Interface variants of a minibinder against a Nocardia PE domain-containing protein

Target, a PE domain-containing protein from Nocardia: MVDSPFPGYIEDAKSGALQVRMDPQGFVEMDKACQELISQLTGLRGDARELSEKAAWGLGEANPRLSSAVELVQLFREKAFGGPNNAYDTVNDYITVAEDIRSMFQAMCETYARTDADFAAKLRELRV

Starting minibinder, 64 residues: MSKKDEKIMKKIEFYKQNPDKKEIAERLKKFWEKLEAGEEIDLDELFPNFTTDDLLVFVKVSRS

Predicted starting complex, target first:
């Protein structure tokens, strides 16, 4: 497992060590994009798992004379989950990175809001 | 195999493809450089109109 650099950046953002400028509307749009992507990926992760667990694929795999259909079904299952470079693990990694990026932006925003009352007021008006 | 299954498999393959957005990748490199240098980061300048597609590129570049 490769360590992410984001925990260090998140701590720096929370402590105020990063000098960041942003518009409240810009943050709202960035956070909304993060939420949307994470939501889509979470659903896709579940779909990948469901594909790998399907009992019947409708490819002829129930017929013992069609061994190539059985092999094709197994290939599809492994591409969804359990095999190398499978979809479930790939999407799960994407979710982890996206959540770290979102946390970094949120920490930057919270720190900015603590030091800029106009920013905080405008952010509250946008209902973030 | 159902149409739903085919759509899911196509979506999975789409997300597994490498990013092809050179402009946003260059902005991400600048973002990382400013972070390491301790320079002021203007997020409105670096990431105007930030979209879900831009974030996907950010995610993919960050994994590599």

Binder helix 1 lies along target L44 and L51, and helix 2 meets target F6, Y9, M104 and M108. The following loop pairs its backbone with target Q19 and R21, and helix 3 covers a hydrophobic surface around target L37, Y94 and I101. All structures and binding outcomes here are computed, not measured.

Each variant is made from and compared with the incumbent, the best design so far. Residues belong to the binder unless marked as the target's.

1. D5I+T52I+L55F replaces D5, salt-bridged to target K54; T52, hydrogen-bonded to target E36; and L55, set against target C34, L37 and I101. In this binder, the combination sharply reduces predicted binding. No reliable pose emerges, leaving lost polar bonds and crowding by phenylalanine as possible causes.

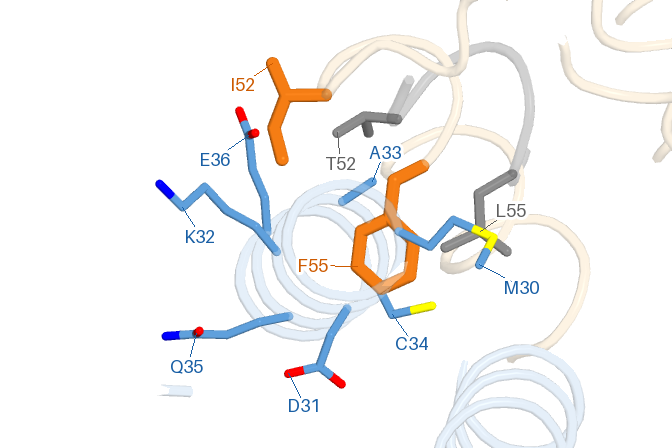
L55F and T52I are overlaid on the earlier pose near target A33, C34 and E36, with old side chains gray, new ones orange and target residues blue. These views use one predicted model apiece and draw its polar contacts as dashes; the description keeps to bonds found in a majority of the models.

2. Y15L+E40R changes Y15, which hydrogen-bonds to target Q40 and touches target L41 and L44, and E40, which rests on target Q19. Under these mutations, predicted affinity moves far downward. The binder cannot be placed with confidence, perhaps for want of tyrosine's reach and hydroxyl.

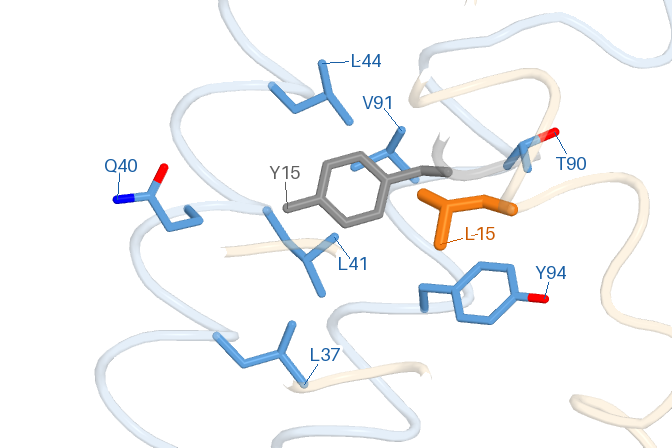
Y15L is shown with target Q40, L41, L44 and Y94.

3. T52I alone removes the hydroxyl that bonds to target E36, beside target L37. Owing to this mutation, the modelled complex weakens greatly. Its geometry becomes uncertain, suggesting that the starting design needs the hydroxyl or poorly accommodates extra bulk here.

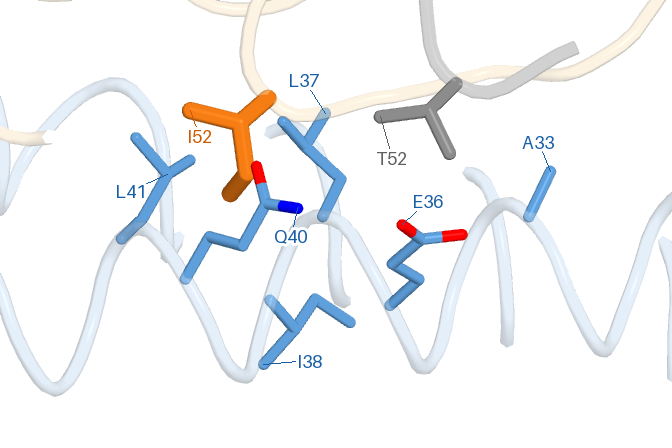
T52I is overlaid on the earlier pose near target E36 and L37.

4. K11V+D42W+F50L alters residues touching target L44, R21 and M30, respectively. The variant shows far poorer predicted binding. Without a dependable structure, the loss cannot be traced to any one mutation.

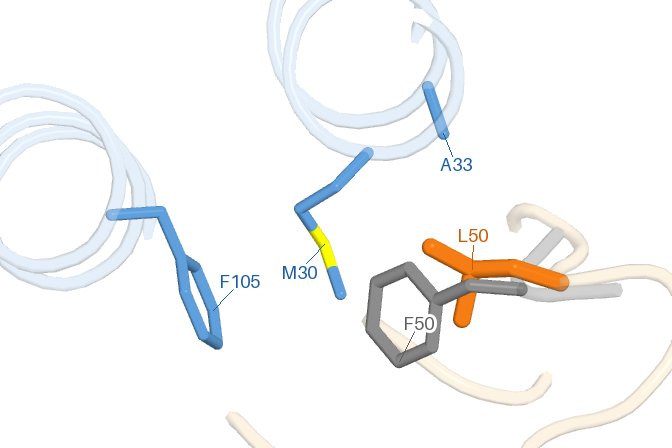
F50L is shown with target M30, A33 and F105.

5. K11T+K16L+F31R replaces K11, beside target L44; K16, bonded to the backbone of target N85; and F31, against target M104 and M108. In this binder, the set greatly reduces computed binding. No credible pose results; placing a charge against methionines is one plausible cost.

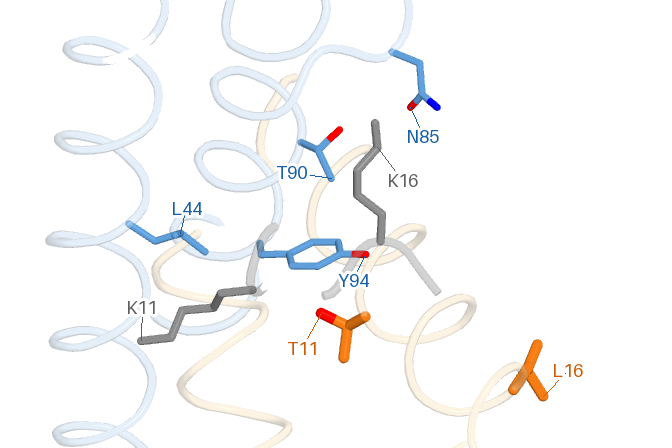
K16L and K11T are overlaid on the earlier pose near target L44, N85 and T90.

6. N49L changes a loop residue that only grazes target E29. Under N49L, expected affinity moves steeply downward, and the binder's placement is unresolved. So faint a contact does not explain this, though asparagine may support the loop's shape.

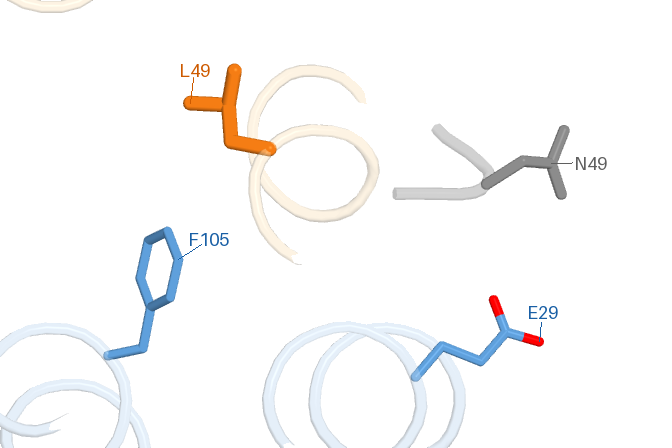
N49L is overlaid on the earlier pose with target E29 and F105.

7. W32F+T52A+F58L shrinks W32, on target F6 and Y9; T52, on target E36 and L37; and F58, on target F6 and I101. Owing to these mutations, the predicted complex weakens severely. It has no trustworthy pose, possibly because too much packing disappears at once.

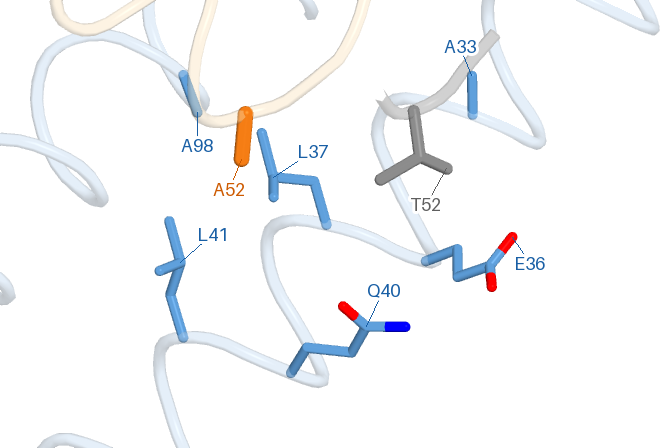
T52A is overlaid on the earlier pose near target E36 and L37.

8. D44E+T52S lengthens D44, which bonds to the backbone of target D23, and trims T52 beside target E36. The variant shows essentially unchanged predicted binding. Both hydrogen bonds vanish and E44 sits near the like charge of target D23, but S52 still touches target L37. A new salt bridge from D42 to target R21 may compensate.

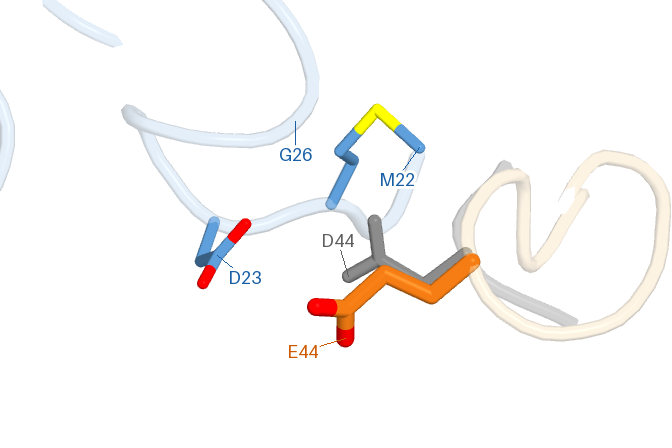
D44E is shown with target M22, D23 and G26.

9. Y15T+L35P replaces Y15, against target Q40, L41 and L44, and L35, against target Y9 and L18. In this binder, the pair reduces predicted binding, so the start remains the incumbent. T15 contacts only target Y94, and P35 makes no lasting contact. Lost packing or proline's disturbance of helix 2 could be responsible.

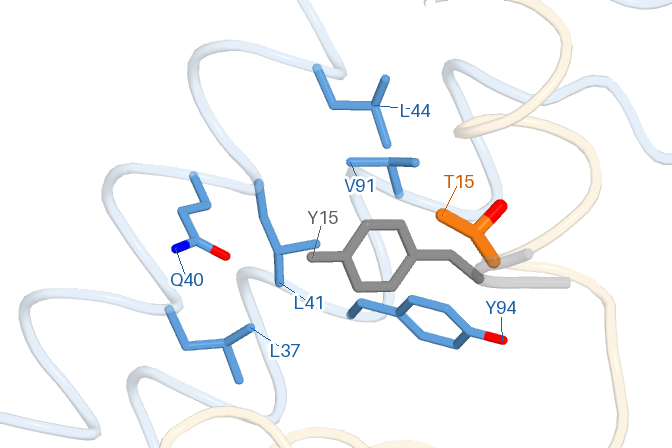
Y15T is shown with target Q40, L41, L44 and Y94.

10. M9F+W32F+T52I changes M9, on target L51 and F76; W32, on target F6 and Y9; and T52, bonded to target E36. Under these mutations, predicted affinity moves upward, and the variant becomes the incumbent. F9 adds target W57, F32 keeps its aromatic partners, I52 lies against target E36 and L37, and L55 gains target A33. Broader hydrophobic contact may explain the gain. Since T52I alone is strongly unfavorable, its effect appears to depend on the accompanying mutations.

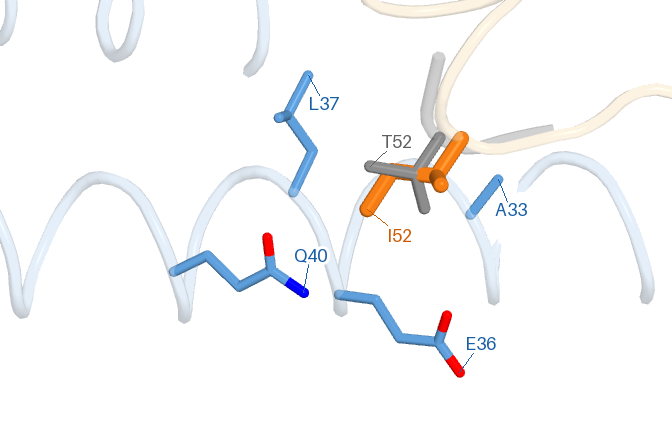
T52I is shown with target A33, E36 and L37.

11. M1L+I8V+D44S alters M1, on target W57 and F76; I8, on target D47; and D44, bonded to the backbone of target D23. Owing to these mutations, the modelled complex weakens drastically. No convincing arrangement is found, perhaps because helix 1 and the loop loosen together.

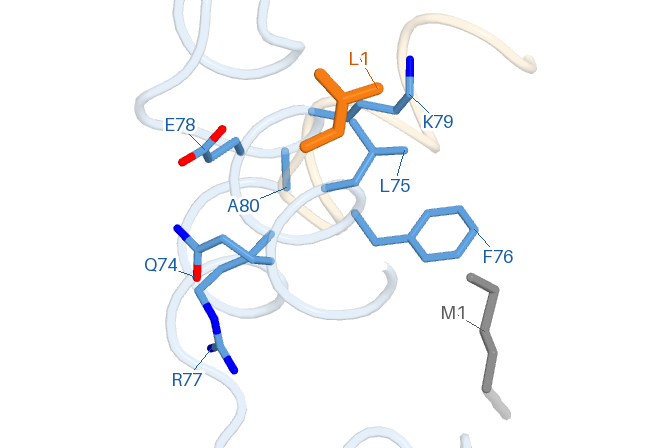
M1L is overlaid on the earlier pose near target F76 and K79.

12. F31L removes the ring lying on target M104 and M108. The variant shows poorer predicted binding. L31 has no persistent contact with the target, suggesting that these methionines need the reach and broad face of an aromatic ring.

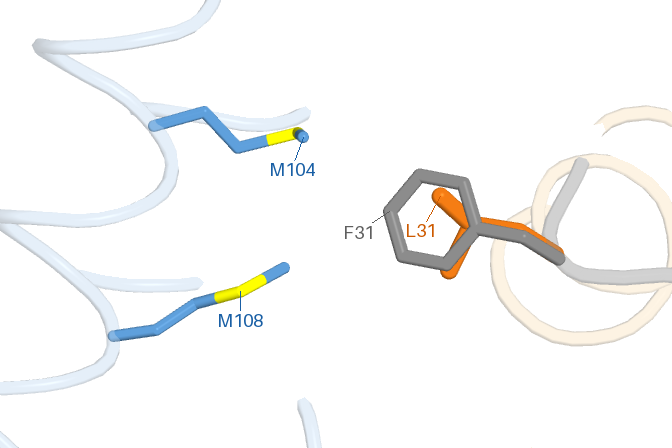
F31L is shown with target M104 and M108.

13. F9W enlarges the ring touching target L51, W57 and F76. In this binder, the mutation does not appreciably alter computed binding, and F9 stays. W9 keeps target L51 and trades the others for target K79 and A80, apparently an even exchange.

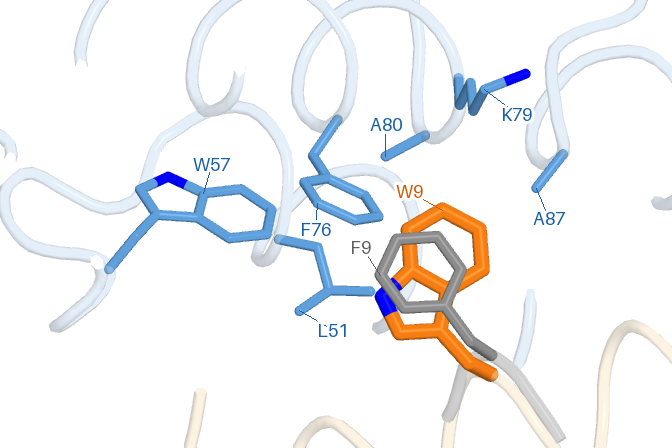
F9W is shown with target L51, W57, F76, K79 and A80.

14. F50M puts a flexible chain in place of the ring on target M30. Under F50M, predicted affinity hardly moves, and F50 is retained. M50 preserves that contact, while a new one between F47 and target F105 may offset packing lost by L55 and F58.

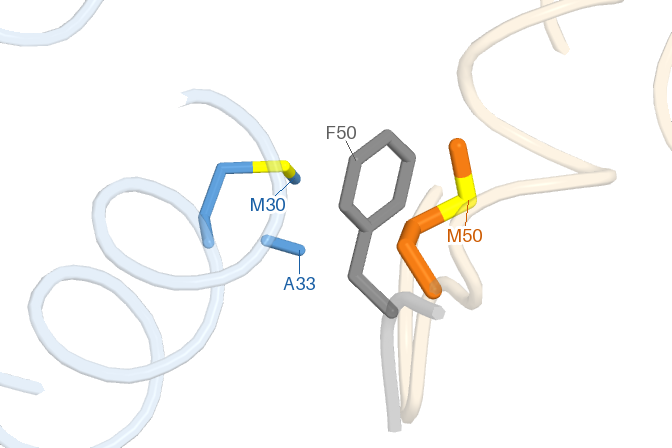
F50M is shown with target M30 and A33.

15. L56K puts a charge on a helix 3 position that only brushes target L37 in the incumbent. Owing to L56K, the predicted complex weakens greatly and has no well-defined pose. That slight contact does not explain the loss, although lysine may be costly near a hydrophobic surface.

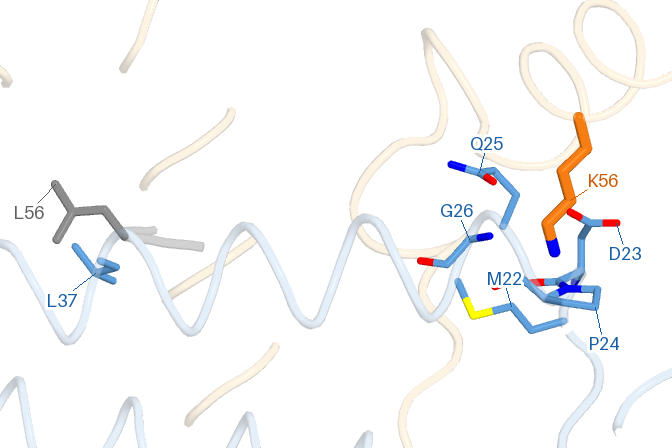
L56K is overlaid on the earlier pose with target M22, D23 and L37.

16. I12V+E40L shortens I12, on target L44 and A87, and removes the charge of E40, on target Q19 and R21. The variant shows better predicted binding and becomes the incumbent. Both positions keep their partners, while F9 shifts from target W57 and F76 to target K79 and A80. Leucine may suit the nonpolar stems of its partners, but neither mutation is tested alone.

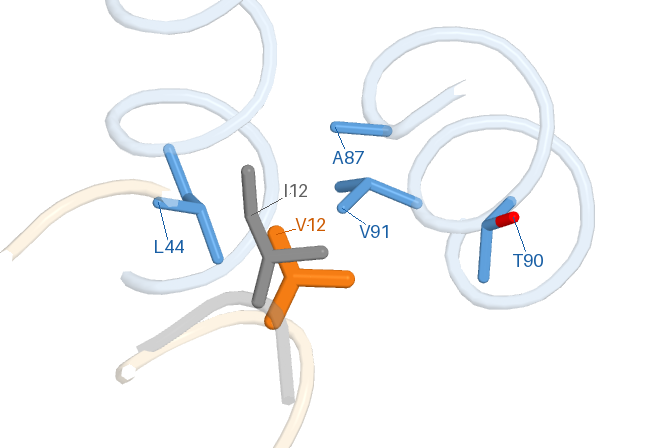
I12V is shown with target L44 and A87.

17. D5M replaces the aspartate that touches target L51 and forms a salt bridge with target K54. In this binder, the mutation boosts predicted binding and is kept. M5 rests on target P5, and K4 meets target D3 and bonds to the backbone of target S4. M1 leaves target W57 and F76, and I8 leaves target D47. Helix 1 appears to relocate toward the target's N-terminus, where the proline ring offers methionine a nonpolar partner.

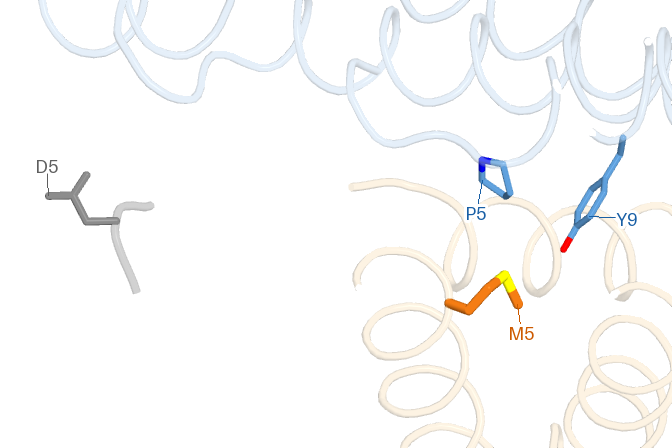
D5M is shown near target P5 and Y9, with the old binder overlaid on the new pose.

The best design overall carries D5M+M9F+I12V+W32F+E40L+T52I. It has a confidently modelled interface and is predicted to bind far better than the start.

Final sequence: MSKKMEKIFKKVEFYKQNPDKKEIAERLKKFFEKLEAGELIDLDELFPNFTIDDLLVFVKVSRS

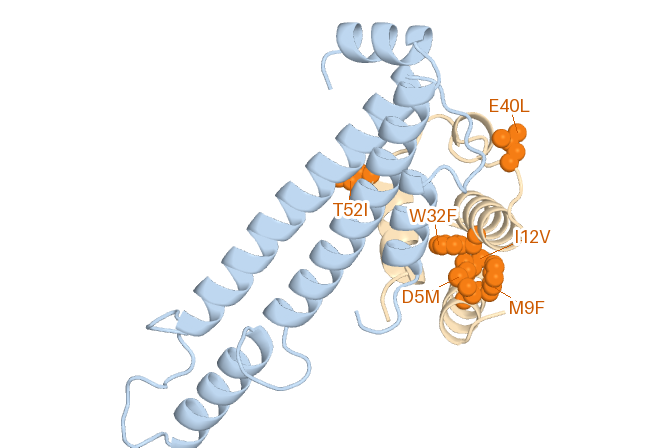
The final complex has the target in pale blue, the binder in pale orange and side chains that differ from the start as orange spheres.

For this target, the predictions favor a broad hydrophobic interface edged by backbone pairing. Helix 2 supplies aromatic rings at position 31, for target M104 and M108, and at 32, for target F6 and Y9, with L35 alongside. In helix 3, nonpolar I52, L55, L56, F58 and V59 cover the surface around target L37, Y94 and I101. In the loop, I41 and L43 pair with the backbone of target Q19 and R21, beside L40, and position 50 accepts phenylalanine or methionine against target M30. Helix 1 does better with methionine at 5, against target P5; positions 9, 12 and 15 contact the target in the earlier poses but lie outside the final interface.

The predictions disfavor leucine at 31 or 49, lysine at 56, and isoleucine at 52 as a lone change to the start. Replacing Y15 or putting proline at 35 also fares poorly, though only combinations test these. Even residues with little target contact can matter, so each mutation is best judged in the design that will carry it.